Target, a Sigma 54 modulation/S30EA-like ribosomal protein from Actinocorallia: MGPVTVHPGNRITPAMAAHAEARVAELLDGLGEPVLDATVRLSVLPDRGLPRPARARVSVRLRGRRVRAHAQAASPHGAVELMRARLAERLLRLG

Starting antibody Fv: VH: EVQLVESGGGLVKPGGSLKLSCAASGFTFSDDSMSWVRQTPEKRLEWVATITAYEGSTYYPDSVKGRFTISRDNAKNSLYLQMSSLRSEDTAMYYCARAPPIGFLGFALDYWGQGTSVTVSS VL: EIVLTQSPALMAASPGEKVTITCSVSLSLRRQEMFWYQQKSETSPKPWIYGKSKLASGVPVRFSGSGSGTSYSLTISSMEAEDAATYYCQQSRLGRMTFGGGTKLEIK

Modelled complex:
Amino acid sequence: MGPVTVHPGNRITPAMAAHAEARVAELLDGLGEPVLDATVRLSVLPDRGLPRPARARVSVRLRGRRVRAHAQAASPHGAVELMRARLAERLLRLG
Amino acid sequence: EVQLVESGGGLVKPGGSLKLSCAASGFTFSDDSMSWVRQTPEKRLEWVATITAYEGSTYYPDSVKGRFTISRDNAKNSLYLQMSSLRSEDTAMYYCARAPPIGFLGFALDYWGQGTSVTVSS
Amino acid sequence: EIVLTQSPALMAASPGEKVTITCSVSLSLRRQEMFWYQQKSETSPKPWIYGKSKLASGVPVRFSGSGSGTSYSLTISSMEAEDAATYYCQQSRLGRMTFGGGTKLEIK
Repeated sequence: MGPVTVHPGNRITPAMAAHAEARVAELLDGLGEPVLDATVRLSVLPDRGLPRPARARVSVRLRGRRVRAHAQAASPHGAVELMRARLAERLLRLG
Repeated sequence: EVQLVESGGGLVKPGGSLKLSCAASGFTFSDDSMSWVRQTPEKRLEWVATITAYEGSTYYPDSVKGRFTISRDNAKNSLYLQMSSLRSEDTAMYYCARAPPIGFLGFALDYWGQGTSVTVSS
Repeated sequence: EIVLTQSPALMAASPGEKVTITCSVSLSLRRQEMFWYQQKSETSPKPWIYGKSKLASGVPVRFSGSGSGTSYSLTISSMEAEDAATYYCQQSRLGRMTFGGGTKLEIK
């Protein structure tokens, strides 16, 4: 399994970063081709009035291409799960 | 209660067209990938099309690619299959199915409608 | 591409007999999940076994699934009359689905 690196931003706990790492690694482990690297960026925007202040962003490098996904949600957990779902759909396009 | 109700089947001549509909209720339609699967008179099950929940990407086997188009209208909780250039081998019962992701990048079909019959005959 | 071959296509069993239905996959798939469906006359297929061995809701415990790599099985430990049906295996990888040809199971 290639490394999954999580870059937590402000207001992201170590437990949430570990969760994001685990959820993305689980998906990529089943892909069936080598993952050269994967980077996840996770943050919460400071504006309290925003309905979806949490952001999750992933970039996965494969041989000869890169796949990205992004999501916003009310919470970091929600952003990670939605980002993972979108990443899965984009990885499906490779088949 | 999850319900999927297909409609739009009928008798059509080779080369003709039909549009199938599937009305969904009892779940958040926009969060689920959806598929069409057909059952031939010989009782074989054949996957026909899938549309994904968030990106709206579509997938088809070679047997129908270029002739069939899956689409969805999330506001109406409806799934569609536009069929064209129909052939006798397209004769089947057509099922609408909910396709949640299971494990790695795969789909299971956890709810099926009762089907709508399509007959392609001269 | 991925072909599922079910065996046998047709079989019969007496009440109380052990039944085994097999599904061979043309390609060994990493972390592949196998799914099984039961279909009775004039009804749509129903989910029966998820993955290798998890029973769908309402499925009697006499049913089990097993297998790995290229060979998977559905087993009924003791045949009952209500188990007469057609059983289909299914796999899905990267958005594509294939089904086995079905096994029609009859009661003697």

The site is mostly helical. The target offers hydrophobic side chains, including Leu27, Leu31, Ala88, Leu91 and Leu92, alongside the charged Arg86, Glu89, Arg90 and Arg93. Binder residues are marked HC (heavy chain) or LC (light chain) and numbered sequentially along each chain. All structures and binding outcomes here are computed predictions, not assay measurements. Each candidate is made from, and compared with, the current lead, initially the starting design.

## Candidate 1

Q: Does mutating HC glutamate 55 to aspartate and HC phenylalanine 104 to valine gain or lose affinity?

A: It loses predicted affinity. In the current lead, HC Glu55 forms a salt bridge with target Arg90, and HC Phe104 rests on target Gly30 and Leu31. The shorter replacements may not reach, but the candidate cannot be placed reliably, and neither mutation is isolated.

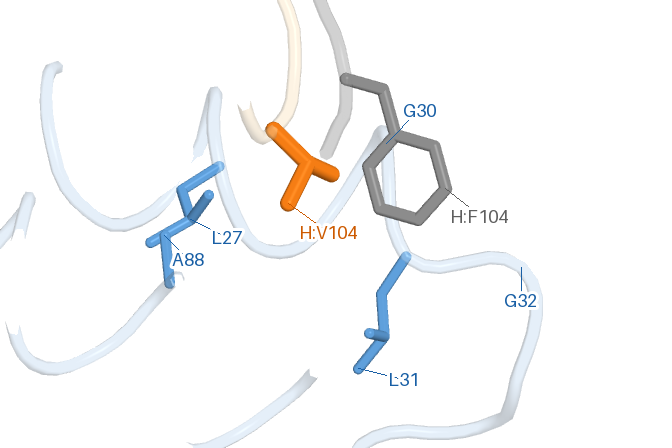
HC phenylalanine 104 to valine, with the old side chain gray, the new one orange, and target residues including Gly30 and Leu31 blue. The close-ups each come from a single predicted structure, whose polar contacts are dashed; a bond that most other predictions lack is treated as absent in the text.

## Candidate 2

Q: My budget covers only improved binders. Does HC tyrosine 54 to alanine qualify?

A: It doesn't; predicted binding goes down. HC Tyr54, in CDR-H2, lies across target Leu82, Ala85, Arg86 and Glu89. No dependable complex emerges with alanine, whose methyl group probably covers too little of this helix.

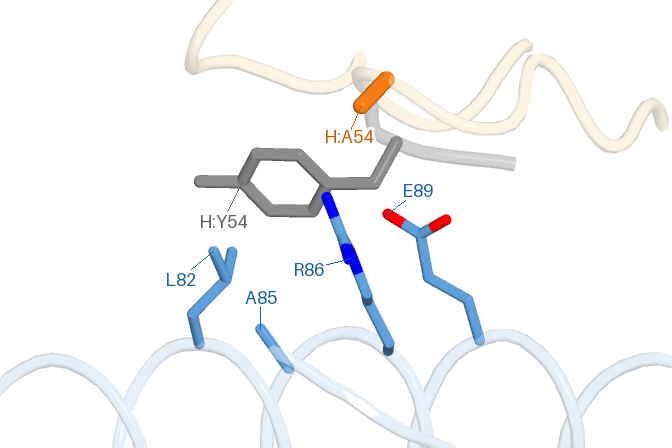
HC tyrosine 54 to alanine, overlaid on the earlier pose beside target Leu82, Ala85, Arg86 and Glu89.

## Candidate 3

Q: Rate HC tyrosine 54 to methionine with HC serine 57 to aspartate: helps, hurts or neutral?

A: It hurts predicted binding. The pair replaces both the ring lying on the target helix and the serine that hydrogen-bonds to target Arg93. Aspartate could suit that arginine, so the missing ring is the likelier cause, though the new contacts are uncertain.

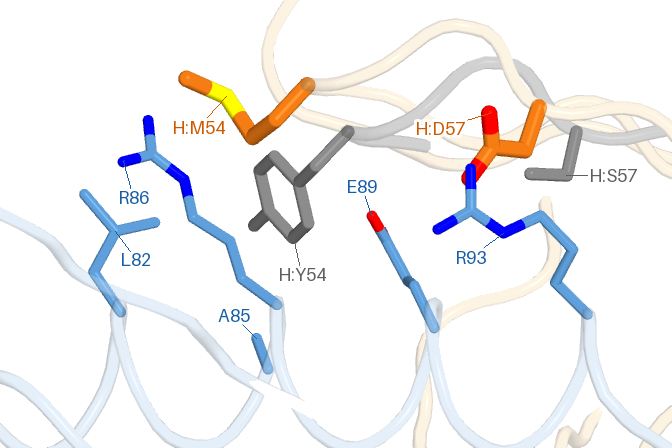
HC tyrosine 54 to methionine and serine 57 to aspartate, with target Leu82, Ala85, Arg86, Glu89 and Arg93.

## Candidate 4

Q: Might HC alanine 53 to asparagine with HC serine 57 to tyrosine make a weaker binder?

A: Yes, far weaker in the prediction. HC Ala53 hydrogen-bonds through its backbone to target Glu89, while HC Ser57 reaches target Arg93. Larger side chains may crowd this close approach, but there is no trustworthy pose to confirm it.

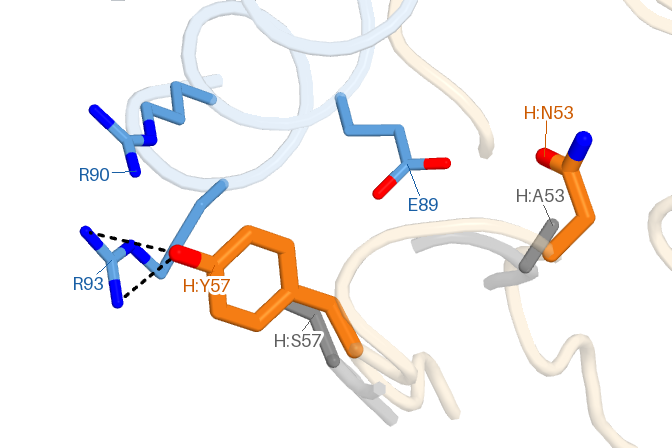
HC alanine 53 to asparagine and serine 57 to tyrosine, with target Glu89, Arg90 and Arg93.

## Candidate 5

Q: Is affinity gained or lost with HC glycine 56 to serine and HC leucine 105 to serine?

A: Modelled affinity is lost. HC Gly56 only grazes target Glu89, whereas HC Leu105 in CDR-H3 nestles among target Leu27, Ala88, Leu91 and Leu92. A small polar serine probably suits that patch poorly, and replacing glycine could also strain CDR-H2. The candidate's placement is unresolved.

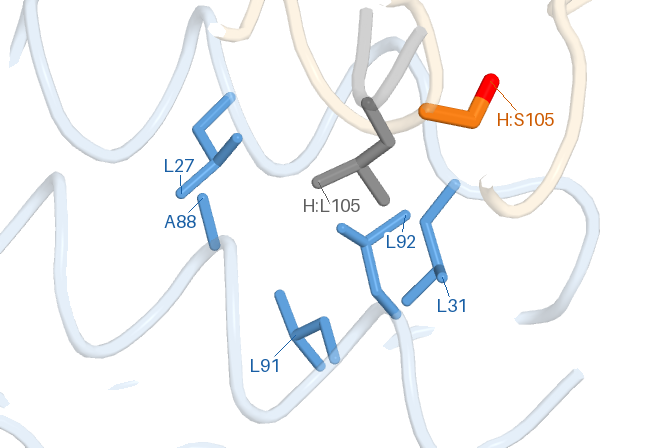
HC leucine 105 to serine, with target Leu27, Leu31, Ala88, Leu91 and Leu92.

## Candidate 6

Q: If only improvements get funded, does HC glutamate 55 to asparagine with HC tyrosine 59 to lysine qualify?

A: No; computed binding falls sharply. Asparagine lacks the charge that pairs HC Glu55 with target Arg90, and lysine puts a charge where HC Tyr59 meets target Leu92. Either could be costly, and the model settles on no clear arrangement.

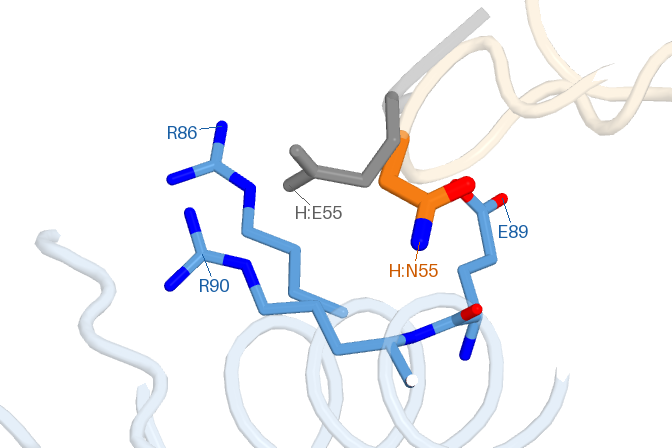
HC glutamate 55 to asparagine, overlaid on the earlier pose beside target Arg86, Glu89 and Arg90.

## Candidate 7

Q: Does HC phenylalanine 104 to tyrosine with LC arginine 96 to phenylalanine help, hurt or do neither?

A: It is predicted to hurt. Tyrosine adds a hydroxyl to the ring facing target Gly30 and Leu31. LC Arg96 has no stable target contact but might support neighbouring loops. Without a reliable complex, the cause remains open.

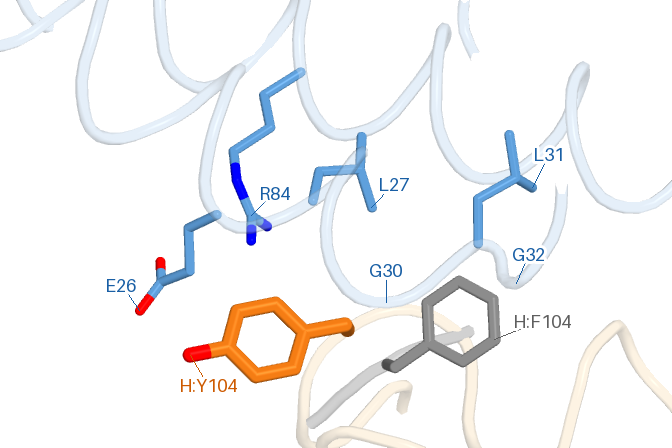
HC phenylalanine 104 to tyrosine, with target residues including Leu27, Gly30 and Leu31.

## Candidate 8

Q: Would HC proline 100 to threonine with LC leucine 94 to asparagine leave the binder weaker?

A: Not weaker; it is predicted to be stronger, and becomes the current lead. HC position 100 makes no lasting target contact before or after. LC Leu94 sits against target Gly95, whereas LC Asn94 just brushes target Leu92.

Elsewhere, HC Ser57 gains packing against target Arg93, HC Leu105 leaves target Leu27, and LC Arg30 loses its salt bridge and hydrogen bond to target Asp29. These contacts do not readily explain the gain. Removing proline may let CDR-H3 settle differently, but neither mutation can be credited alone.

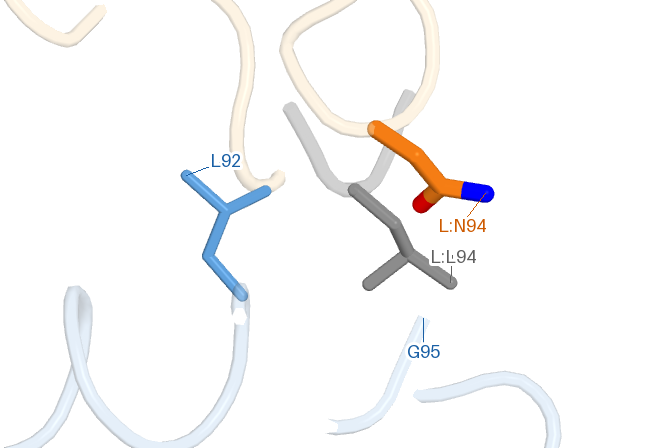
LC leucine 94 to asparagine, with target Leu92 and Gly95.

## Candidate 9

Q: Does affinity rise or fall with HC tyrosine 54 to arginine and HC tyrosine 59 to phenylalanine?

A: Predicted affinity falls steeply. Arginine replaces the ring beside target Arg86, possibly bringing like charges together, while phenylalanine removes the hydroxyl from the ring contacting target Leu92. The new geometry is too uncertain to apportion the loss.

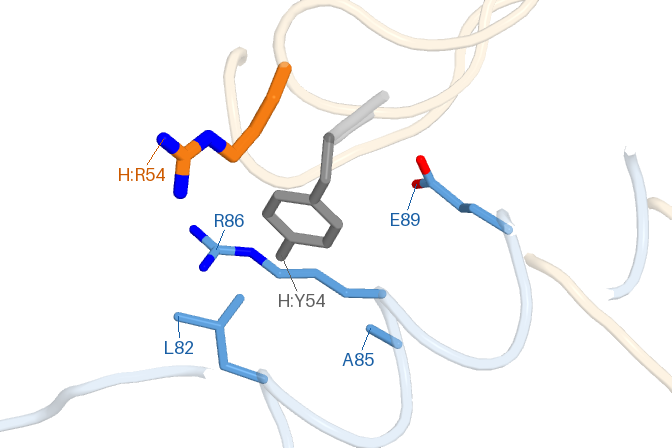
HC tyrosine 54 to arginine, overlaid on the earlier pose beside target Leu82, Ala85, Arg86 and Glu89.

## Candidate 10

Q: I can afford only gains in binding. Does HC isoleucine 102 to leucine with LC asparagine 94 to leucine qualify?

A: It doesn't; predicted binding is about flat, so the current lead stays. HC Leu102 picks up a faint contact with target Arg84. The restored LC Leu94 skims target Gly30 and Leu31 as well as Leu92, and HC Leu105 gains target Leu27 and Leu31. Added contact need not mean a better design.

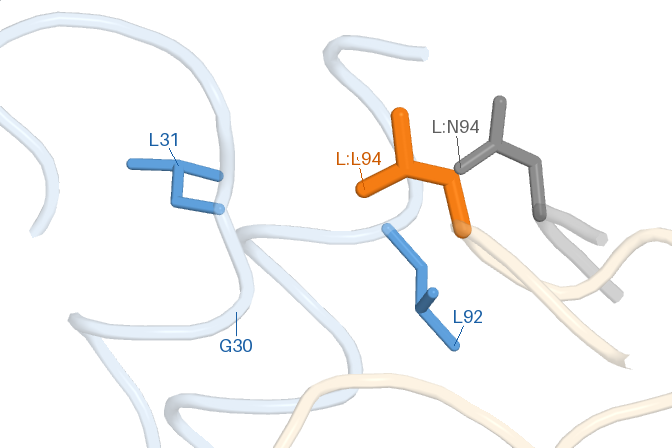
LC asparagine 94 to leucine, with target Gly30, Leu31 and Leu92.

## Candidate 11

Q: Rate HC serine 57 to aspartate with HC proline 101 to leucine: helps, hurts or neutral?

A: It helps predicted binding, and both mutations join the current lead. HC Asp57 keeps serine's packing against target Arg93 and adds a salt bridge. HC Leu101 reaches target Ala88, where proline has no consistent contact. HC Glu55 also meets target Arg93, while HC Leu105 lets go of target Leu92.

Charge pairing and hydrophobic packing may both contribute. The same aspartate appears in candidate 3, so any benefit seems to depend on the surrounding residues.

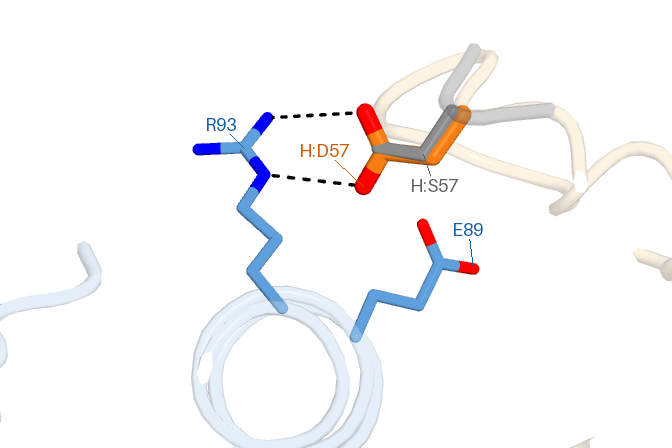
HC serine 57 to aspartate, with target Glu89 and Arg93.

## Candidate 12

Q: Could you tell me whether LC lysine 52 to threonine makes a weaker binder?

A: Not weaker, just about equivalent in the model, and it is not kept. Neither residue at this CDR-L2 position engages the target steadily. HC Leu105 regains target Leu92 without evident benefit.

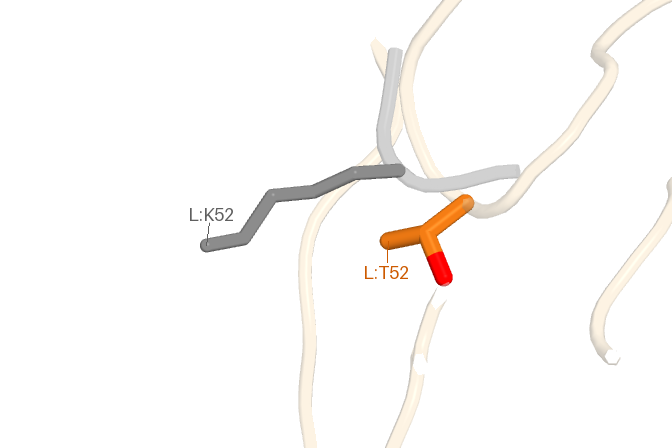
LC lysine 52 to threonine, with the old binder overlaid on the new pose and no target residue close enough to draw.

## Candidate 13

Q: Does the HC aspartate 31 to isoleucine candidate gain or lose affinity?

A: It loses computed affinity. This CDR-H1 position has no persistent target contact with either side chain, so the contacts do not explain the loss.

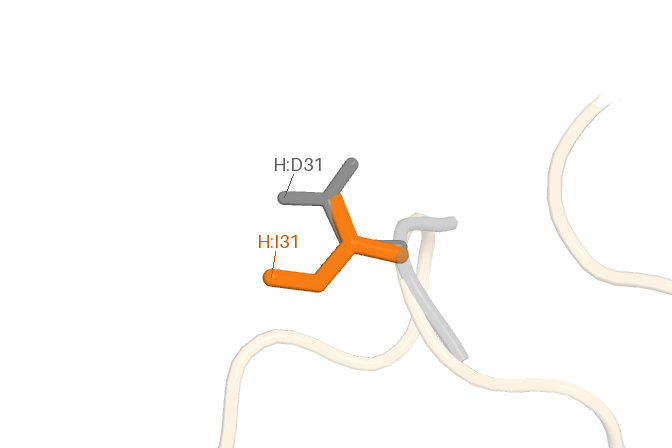
HC aspartate 31 to isoleucine, with no target residue near enough to show.

## Candidate 14

Q: With funds for improvements only, does HC tyrosine 54 to phenylalanine with LC arginine 31 to serine qualify?

A: No; expected binding goes down. HC Phe54 keeps most of tyrosine's contacts, including the backbone hydrogen bond to target Glu89, but loses target Leu82. LC Ser31 gives up arginine's salt bridge, hydrogen bond and packing with target Asp29. Either loss could matter. HC Glu55 also stops packing against target Glu89, and small gains elsewhere apparently fail to compensate.

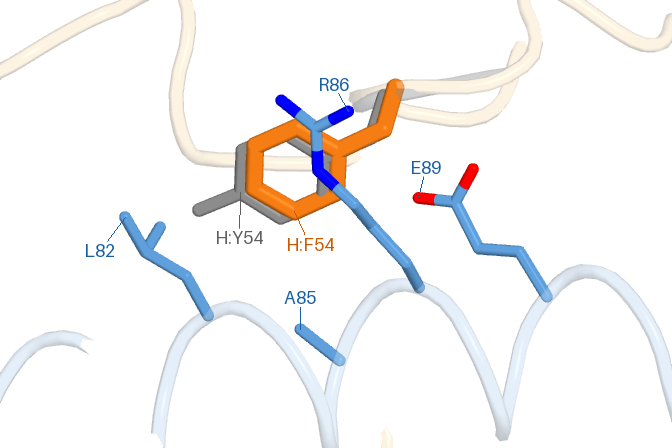
HC tyrosine 54 to phenylalanine, with target Leu82, Ala85, Arg86 and Glu89.

## Candidate 15

Q: Is HC threonine 52 to leucine helpful, harmful or neutral?

A: It is very harmful to predicted binding. HC Thr52 hydrogen-bonds to target Glu89. Leucine still touches that glutamate and adds target Leu92, but its side chain cannot form the bond. HC Glu55 also loses its packing and like-charge proximity to target Glu89. The target carboxylate probably needs a polar partner more than extra hydrophobic contact.

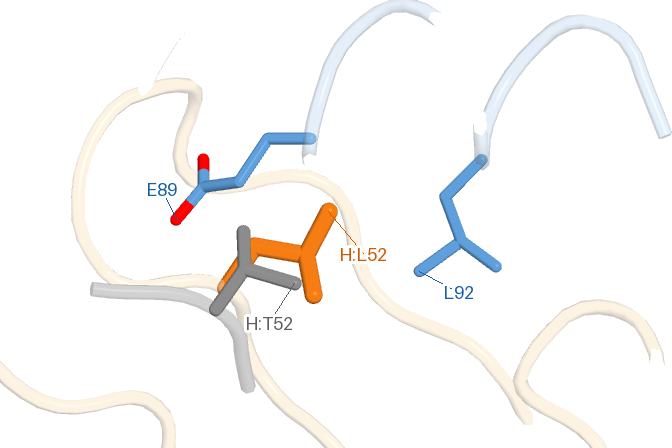
HC threonine 52 to leucine, with target Glu89 and Leu92.

## Candidate 16

Q: I wonder, does HC isoleucine 102 to leucine on its own make the binder weaker?

A: It is predicted to be stronger, in fact, and becomes the current lead. Neither residue holds a steady target contact, but neighbouring HC Leu101 now also lies against target Glu89, suggesting an effect on loop shape. Candidate 10 shows no gain with this mutation, perhaps because it has HC Pro101 or differs at the other mutated positions.

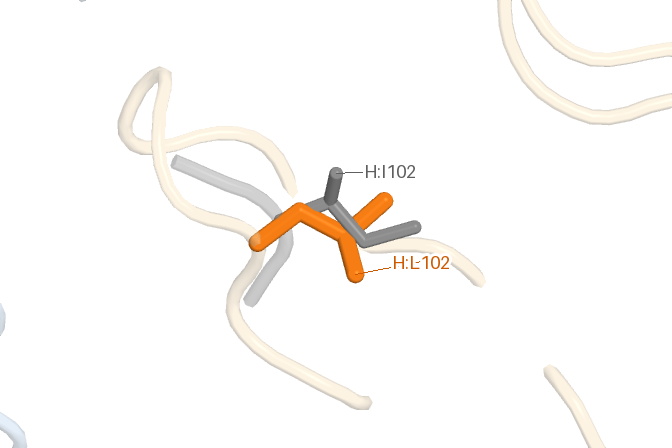
HC isoleucine 102 to leucine, with no target residue within drawing range.

## Candidate 17

Q: Does HC glycine 103 to isoleucine with HC glycine 106 to arginine gain or lose affinity?

A: Neither; predicted affinity is about unchanged, and the current lead stands. HC Ile103 trades glycine's glancing contacts with target Glu26, Leu27, Gly30 and Arg84 for firmer packing against Glu26. HC position 106 finds no regular target partner either way.

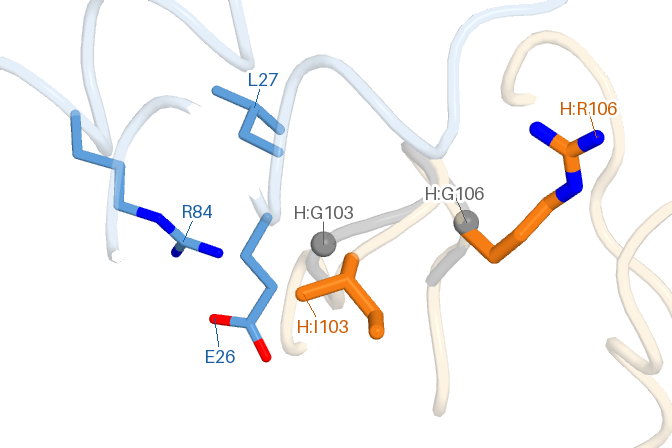
HC glycine 103 to isoleucine and glycine 106 to arginine, with target Glu26, Leu27 and Arg84.

## The resulting design

Best design overall: VH: EVQLVESGGGLVKPGGSLKLSCAASGFTFSDDSMSWVRQTPEKRLEWVATITAYEGDTYYPDSVKGRFTISRDNAKNSLYLQMSSLRSEDTAMYYCARATLLGFLGFALDYWGQGTSVTVSS VL: EIVLTQSPALMAASPGEKVTITCSVSLSLRRQEMFWYQQKSETSPKPWIYGKSKLASGVPVRFSGSGSGTSYSLTISSMEAEDAATYYCQQSRNGRMTFGGGTKLEIK

It carries HC serine 57 to aspartate, HC proline 100 to threonine, HC proline 101 to leucine, HC isoleucine 102 to leucine and LC leucine 94 to asparagine. Its predicted binding is far better than the starting design's, and its interface is modelled with confidence.

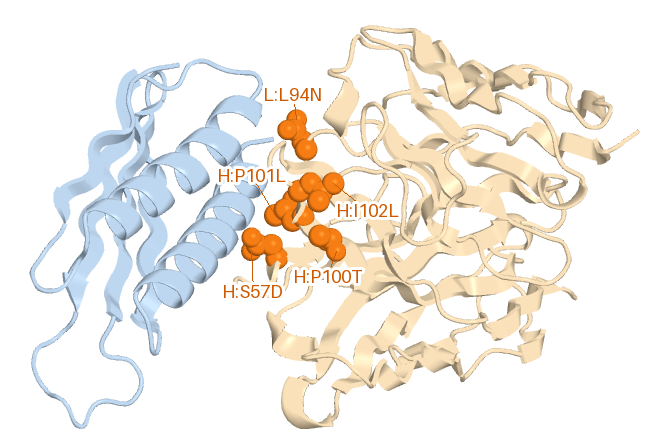
The whole final complex, with the target pale blue, the binder pale orange and side chains that differ from the start as orange spheres.

## What this target wants

The predictions favor a CDR-H2 that surrounds target Glu89 with hydrogen bonds, from a small polar HC Thr52 and the backbone of HC residues 53 to 55. They favor tyrosine at HC 54 to cover the helix, and acidic HC Glu55 and Asp57 facing target Arg90 and Arg93, although the acids are only tested in paired mutations.

The hydrophobic patch is matched by nonpolar and aromatic side chains: HC Leu101 on target Ala88, HC Leu105 on target Leu31, Ala88 and Leu91, and HC Tyr59 and Phe107 on target Leu92. Positions without direct contact matter too, with leucine favored at HC 102 in the final loop and aspartate over isoleucine at HC 31.

The predictions argue most directly against replacing the hydrogen-bonding HC Thr52 with leucine or trimming HC Tyr54 to alanine. With less certainty, paired mutations warn against bulk at HC 53 and 57, losing the charge at HC 55, positive charge at HC 54 or 59, and a small polar residue at HC 105.